The target is the self-protective colicin-like immunity protein from an unclassified Butyrivibrio.

Target sequence: MEKVLGLFKELLQFFKNYGDSRITPQYKSLQGAIEYLESDALEEDKVDCIEACYRSLYPPREGLSEFYVFNKDADRMNEINSELERIKGELGRAVAAVLDQ

Starting nanobody, numbered sequentially along the chain: QVQLQESGGGLVQSGGSLRLSCAASRNILSSFGMGWYRQAPGNQRELVASISVRGGTKYVDSVKGRFTISRDIAENTVYLQMNSLNPEDTAVYYCKGDYFGDSGYEQYWGKGTQVTVSS

Backbone model:
């Protein structure tokens, strides 16, 4: 639970730094999920929130499957998108661990 | 938008009982976590009881065994049965609904209902 919350916050900050209108739904979903996970909601509802938020990050079109950050400096572009891929990888594993419980 | 309306508050003697109701303007109880909160003068609002989407419940220690949260999904209503009331239970009681879905997190509060327990 705590690890997923931390990674949602990392991803939200990434979107604040580098996001645009292509991922506005994902940005709003992350904001809501973070607030919900920090609320008085019962644990079983928080687990459902994690699953729903994660699913919303990867819709059939657009979302994280299709998102990349363009930068005119190729080295900077690679650095930014490598950070995104790290966050996505860690998040997928953390979410899987929560849902397997 | 969802509107929540509390009812059932009032003045009751110590040892008495009250049943609070929270009616929702839409059929939301199969999708929303629901809770009762209270705020006495000079205090912060505190959770009293909550019920999850799946029907699990949680209570603050001071009300365990005396208060019961329940819901009627078909009637879009959440209840708080309050037994063995004492003056420390005096507060404004608020209903809250929480939902997380495609558009993010939504939360809704009722306007509150006064419960006053006299000695």
């Amino acid at each position: 639970m705590e690890k997923v919350l931390g990674l949602f916050k990392e991803l939200l900050q990434f979107f604040k730094n580098y996001g645009d209108s292509r991922i506005t739904p994902q940005y709003k979903s992350l904001q809501g999920a973070i607030e919900y996970l920090e609320s008085d909601a019962l644990e079983e509802d928080k687990v459902d929130c994690i699953e729903a938020c994660y699913r919303s990050l990867y819709p059939p079109r657009e979302g994280l499957s299709e998102f990349y950050v363009f930068n005119k400096d190729a080295d900077r572009m690679n650095e930014i998108n490598s950070e995104l891929e790290r966050i996505k990888g860690e998040l997928g594993r953390a979410v899987a661990a929560v849902l397997d419980q | 938008q969802v509107q929540l309306q509390e009812s059932g508050g009032g003045l009751v003697q110590s040892g008495g009982s009250l049943r609070l109701s929270c009616a929702a303007s839409r059929n939301i109880l199969s999708s929303f976590g629901m809770g009762w909160y209270r705020q006495a003068p000079g205090n912060q609002r505190e959770l009293v009881a909550s019920i999850s989407v799946r029907g699990g419940t949680k209570y603050v220690d001071s009300v365990k065994g005396r208060f019961t949260i329940s819901r009627d999904i078909a009637e879009n209503t959440v209840y708080l049965q309050m037994n063995s009331l004492n003056p420390e239970d005096t507060a404004v009681y608020y209903c809250k609904g929480d939902y997380f879905g495609d558009s993010g997190y939504e939360q809704y509060w009722g306007k509150g209902t006064q419960v006053t327990v006299s000695s």

Every structure and binding outcome described here is a computational prediction, not a measurement.

## Candidate 1: position 52

The first substitution is S to V at position 52, in the binder's CDR2 loop. The serine rests against target L42 and E44 and forms a hydrogen bond to E44.

The candidate ranks far lower than the start, which remains the working design. No reliable binding pose emerges. Valine has no hydroxyl for the hydrogen bond, and its branched side chain may also crowd the site.

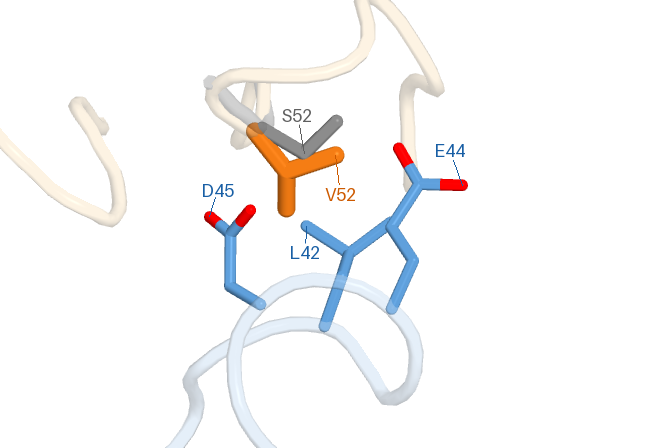
S to V at position 52, overlaid on the earlier pose, with the old side chain gray, the new one orange and target L42, E44 and D45 blue. In every panel, a dashed line is a polar contact in that particular model; only those that persist from model to model count as bonds in the text.

## Candidate 2: position 105

Next comes Y to L at position 105, in CDR3, where the tyrosine lies along G32, E35 and Y36 of a target helix.

This ranks higher, and L105 enters the working design. Leucine touches the same three residues, so neither ring nor hydroxyl is needed to reach them. A smaller aliphatic side chain may simply fit the helix better.

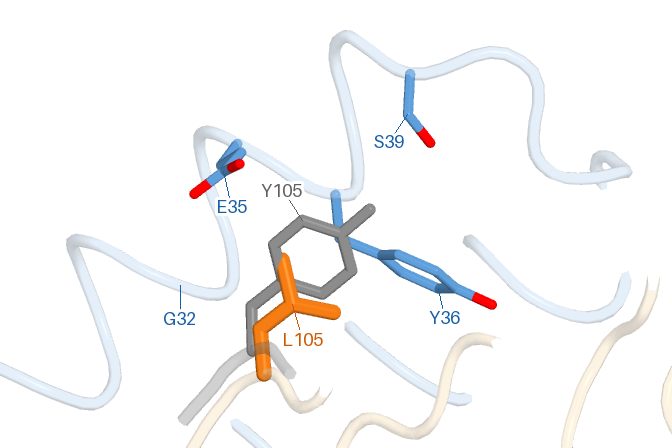
Y to L at position 105, beside target G32, E35, Y36 and S39.

## Candidate 3: positions 53 and 100

This candidate pairs V to A at position 53 with F to N at position 100. In CDR2, V53 contacts target D45 and hydrogen-bonds to it through the backbone. In CDR3, F100 sits against the target's helical residues G32, A33, C49, A52 and C53.

The pair ranks far lower and is dropped. The binder cannot be placed with confidence. A polar amide is probably a poor match for that largely nonpolar patch, but the two effects cannot be separated.

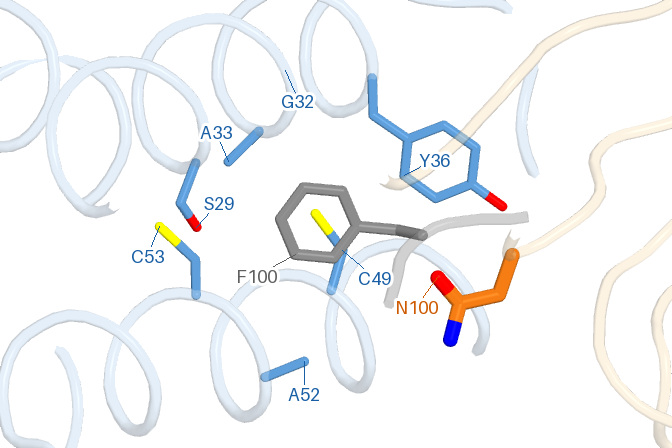
F to N at position 100, overlaid on the earlier pose near target G32, A33, C49, A52 and C53.

## Candidate 4: position 52

S to N at position 52 puts an amide in place of the hydroxyl that bonds to target E44, next to L42.

It ranks far lower, with no dependable pose, and the serine stays. Asparagine can form hydrogen bonds, so polarity alone seems insufficient. Reach and geometry probably matter too.

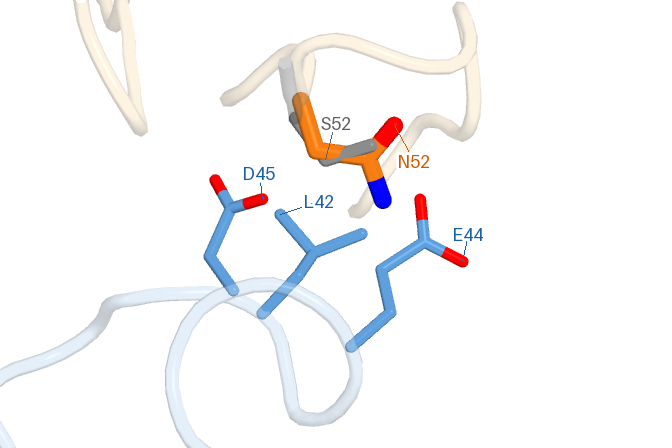
S to N at position 52, overlaid on the earlier pose near target L42, E44 and D45.

## Candidate 5: position 52

With S to H at position 52, an imidazole ring replaces the small side chain lying against target L42 and E44.

The result ranks far below the working design and is set aside. Its pose is uncertain, but the ring plausibly needs more room than the site offers.

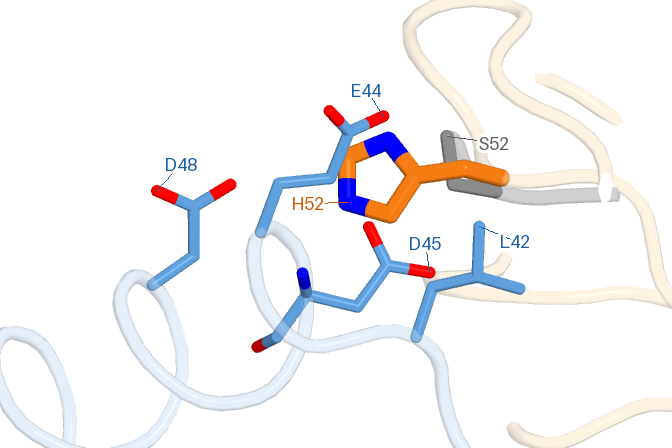
S to H at position 52, overlaid on the earlier pose near target L42, E44, D45 and D48.

## Candidate 6: positions 56 and 105

Here G to A at position 56 accompanies L to F at position 105. The CDR2 glycine only grazes target L42 and E44, while the leucine covers target G32, E35 and Y36.

Together they rank far lower, and neither is kept. No convincing complex is predicted. Alanine may restrict the loop, or the ring may fit the helix poorly, or both.

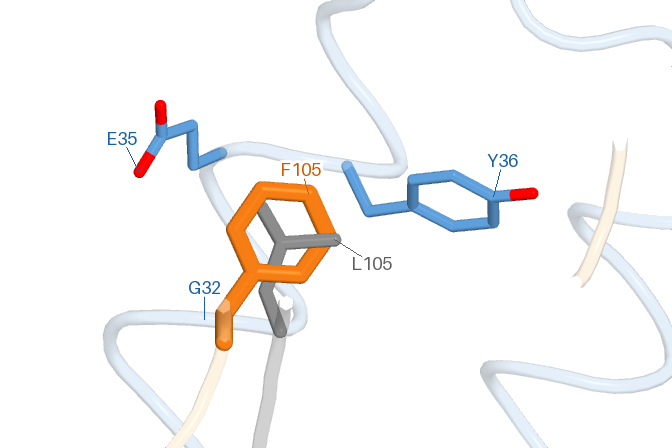
L to F at position 105, overlaid on the earlier pose near target G32, E35 and Y36.

## Candidate 7: position 55

G to T at position 55 adds a side chain to a CDR2 residue that just brushes target E44.

This candidate ranks far lower and has no trustworthy pose, so the glycine remains. So faint a contact does not explain the drop. Glycine may permit a backbone turn that the beta-branched threonine resists.

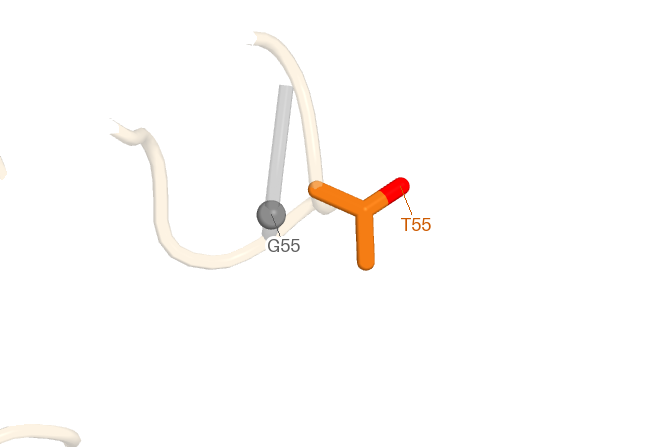
G to T at position 55, overlaid on the earlier pose, with no target residue close enough to draw.

## Candidate 8: position 98

The substitution is D to S at position 98, where the CDR3 aspartate leans on target Y36.

It ranks higher, so S98 joins L105 in the working design. Serine still contacts Y36. Elsewhere, binder Q107 gains a hydrogen bond to target E35, and binder R54 loses its packing against target E44. Removing a negative charge near an acidic surface is a plausible benefit.

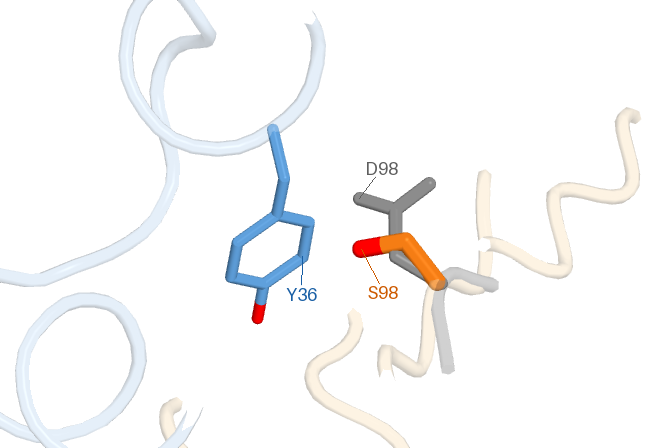
D to S at position 98, beside target Y36.

## Candidate 9: position 100

F to V at position 100 replaces a ring that now spans target S29, G32, A33, Y36, C49, A52 and C53.

Valine ranks far lower and is not adopted. It reaches only Y36 and C49, probably leaving much of the patch unfilled. Binder L47 and K58 also lose contacts with target D40, and binder Q107 loses its bond to E35. New links from the binder's G56 backbone to target E44, and from its K96 to target D40, evidently do not compensate.

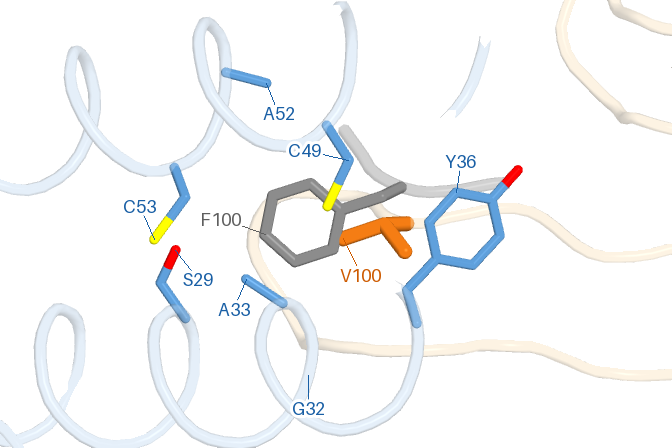
F to V at position 100, among target S29, G32, A33, Y36, C49, A52 and C53.

## Candidate 10: position 105

L to F at position 105 now appears alone, changing the leucine that lies on target G32, E35 and Y36.

The candidate ranks lower, and leucine stays. Phenylalanine touches the same residues, but two hydrogen bonds disappear: binder K58 to the target's D40 backbone, and binder Q107 to target E35. Both aromatics rank below leucine here, suggesting that a ring seats the binder less well.

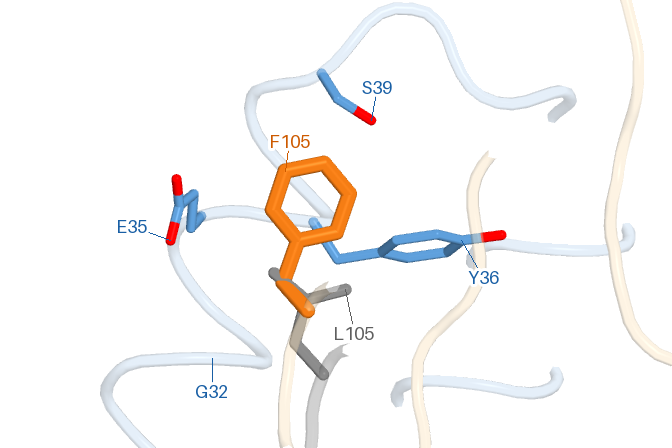
L to F at position 105, beside target G32, E35, Y36 and S39.

## Candidate 11: position 51

I to Q at position 51 makes a CDR2 residue polar. The isoleucine has only marginal contact with target L42.

The ranking is about the same, and the working design keeps I51. Glutamine is equally peripheral. Binder R54 and G56 gain contacts with target E44 while binder V53 loses its hold on target D45, changes that may roughly cancel.

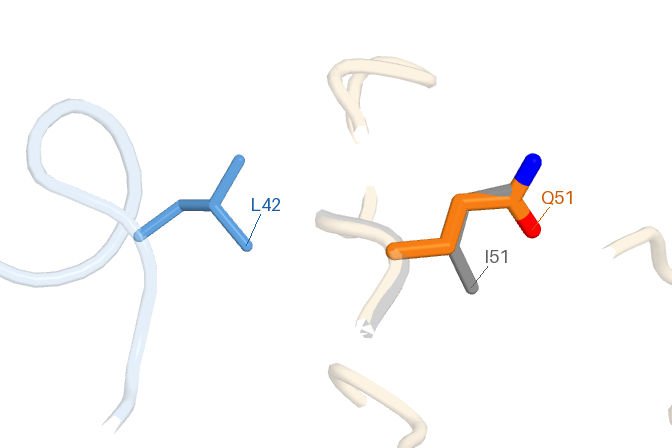
I to Q at position 51, beside target L42.

## Candidate 12: position 52

S to Y at position 52 keeps a hydroxyl but mounts it on a ring, where serine touches target L42 and bonds to E44.

This ranks far lower, gives no credible pose and is discarded. Valine, asparagine, histidine and tyrosine differ chemically but are all larger than serine, which points to a tight space.

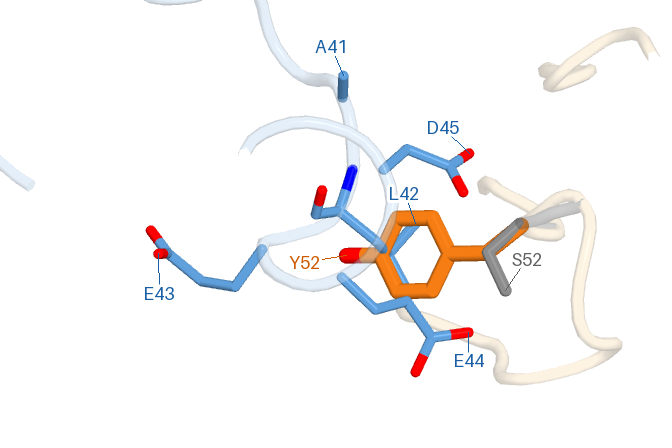
S to Y at position 52, overlaid on the earlier pose near target A41, L42, E43, E44 and D45.

## Candidate 13: positions 50 and 99

S to M at position 50 comes with Y to R at position 99. The CDR2 serine scarcely reaches target D40 and L42, and the CDR3 tyrosine only skims target Y36.

The combination ranks higher, and both substitutions enter the working design. Methionine settles against D40 and L42, arginine remains at the fringe of Y36, and binder D102 gains a salt bridge to target R55. Fuller packing and added positive charge could each help, but neither is tested alone.

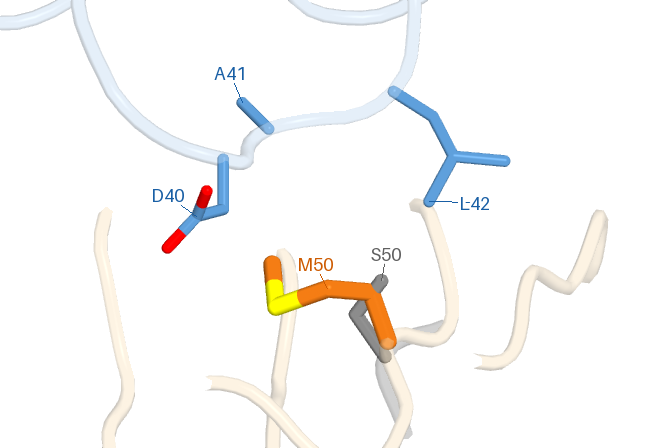
S to M at position 50, beside target D40, A41 and L42.

## Candidate 14: positions 33 and 100

This candidate combines G to R at position 33, in CDR1, with F to L at position 100. The glycine lightly touches target D45, and the phenylalanine fills the helical patch around target A33 and C49.

It ranks far lower, leaving the working design unchanged. Without a reliable pose, the cause is open: arginine may crowd the interface, or leucine may cover too little of the patch.

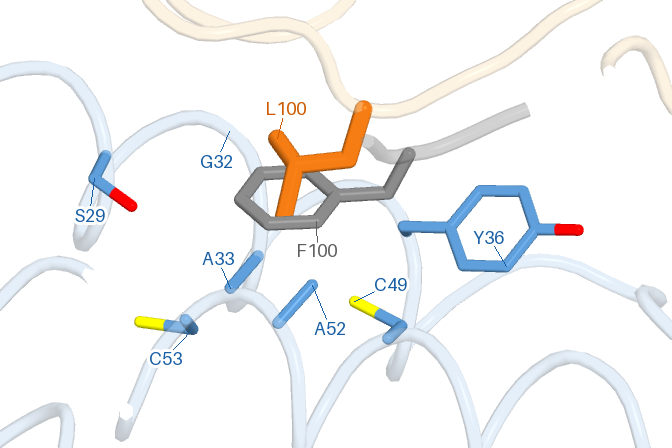
F to L at position 100, among target G32, A33, Y36, C49, A52 and C53.

## Candidate 15: position 100

F to W at position 100 enlarges the ring lying against target S29, G32, A33, Y36, C49, A52 and C53.

Tryptophan ranks far lower, so F100 stays. It retains those contacts and adds a hydrogen bond to the target's S29 backbone, but the salt bridge from binder D102 to target R55 is lost. The contacts hardly explain so large a drop, though the bulkier ring may displace CDR3.

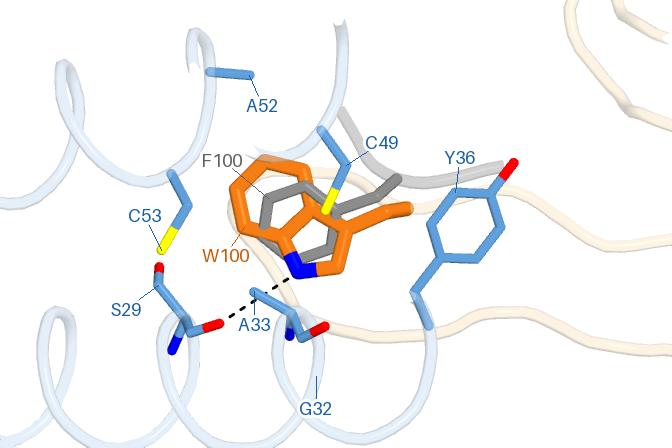
F to W at position 100, among target S29, G32, A33, Y36, C49, A52 and C53.

## Candidate 16: positions 58 and 107

The substitutions are K to P at position 58 and Q to H at position 107. The CDR2 lysine bonds to the backbone of target D40 and lies against L42. The CDR3 glutamine bonds to target E35.

The pair ranks far lower and is not carried forward. Proline still touches L42 and histidine just reaches E35, but both hydrogen bonds vanish, as does the packing of binder framework residue Y37 on D40. These losses probably contribute, although either substitution could dominate.

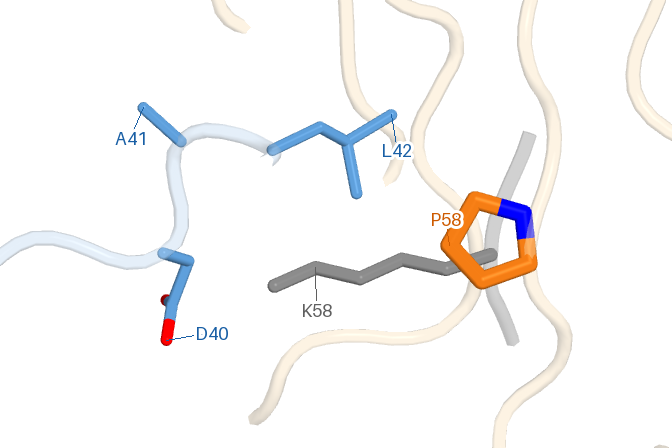
K to P at position 58, beside target D40, A41 and L42.

## Candidate 17: position 100

F to Y at position 100 adds a hydroxyl to the ring occupying the target's helical patch, with S29 at its edge.

The candidate ranks about level with the working design, which retains F100. Tyrosine trades packing against S29 for a hydrogen bond to its backbone and preserves the other contacts. A six-membered ring appears to be what suits this site, with the hydroxyl merely tolerated.

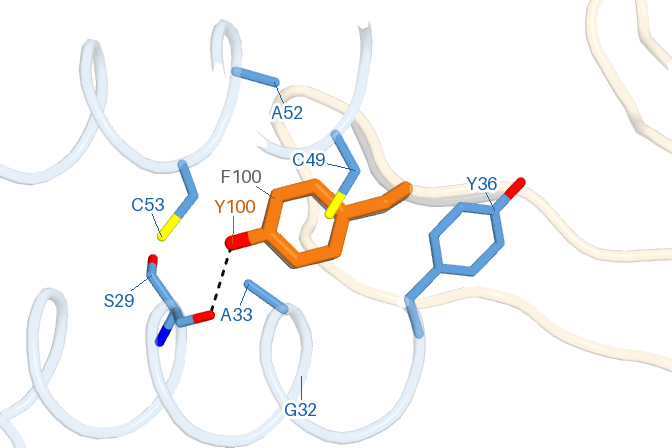
F to Y at position 100, among target S29, G32, A33, Y36, C49, A52 and C53.

## Candidate 18: position 54

R to Y at position 54 replaces the CDR2 arginine that forms a salt bridge with target D48.

The ranking is essentially unchanged, and R54 stays. Tyrosine lies against target E44 and D48 and hydrogen-bonds to D48. These contacts may make up for the salt bridge, so a positive charge seems optional here.

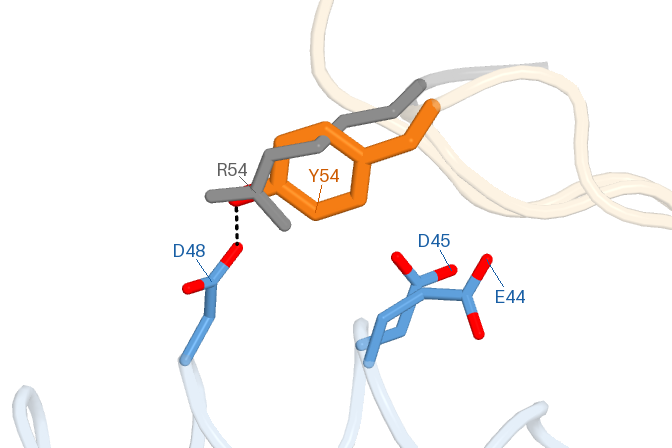
R to Y at position 54, beside target E44, D45 and D48.

## Candidate 19: positions 56 and 100

G to N at position 56 is paired with F to D at position 100. The glycine makes glancing contact with target L42 and E44, while the ring covers the patch around target A33, Y36 and C49.

This ranks far lower, yields no well-defined pose and is dropped. Burying a carboxylate on a nonpolar patch is likely costly, though losing the glycine may also matter.

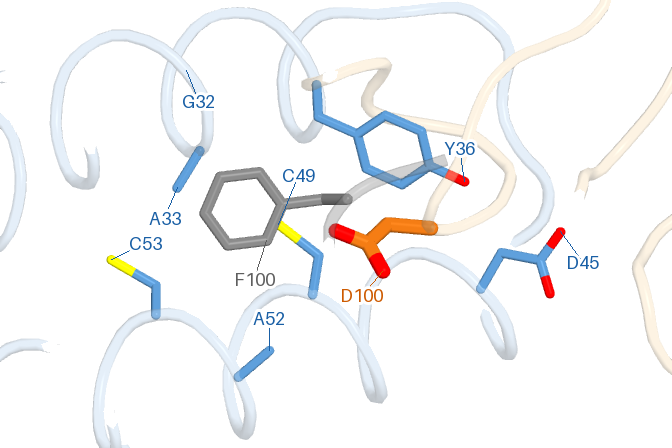
F to D at position 100, overlaid on the earlier pose near target A33, Y36, D45, C49 and A52.

## The final design

The best design is candidate 13, which carries M50, S98, R99 and L105. It ranks far higher than the start, and its interface is predicted with confidence.

Final sequence: QVQLQESGGGLVQSGGSLRLSCAASRNILSSFGMGWYRQAPGNQRELVAMISVRGGTKYVDSVKGRFTISRDIAENTVYLQMNSLNPEDTAVYYCKGSRFGDSGLEQYWGKGTQVTVSS

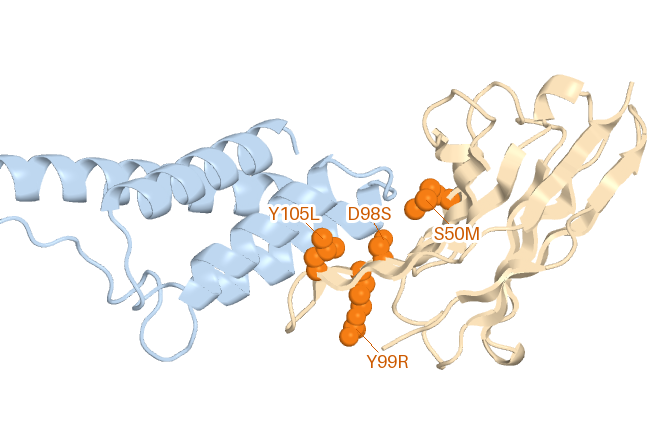
The final complex, with the target pale blue, the binder pale orange and side chains that differ from the start as orange spheres.

## What this target wants

On the target's helices, the predictions favor phenylalanine or tyrosine at binder position 100, and leucine over either aromatic at 105. Nearby, they prefer serine to aspartate at 98. Polar links flank this packing, from binder Q107 to target E35 and from binder D102 to target R55.

Along the acidic stretch from target D40 to D48, they favor a small hydrogen-bonding serine at binder position 52, and arginine or tyrosine at 54 to engage D48. Binder V53 contacts target D45, while binder Y37, L47, M50 and K58 gather around target D40. The support for M50 comes only in combination with R99.

The predictions argue against enlarging binder S52, replacing G55 with threonine, or putting valine or tryptophan at 100. Substitutions at binder positions 33, 53, 56, 58 and 107 appear only in low-ranking pairs, so they call for caution, but their individual effects remain unknown.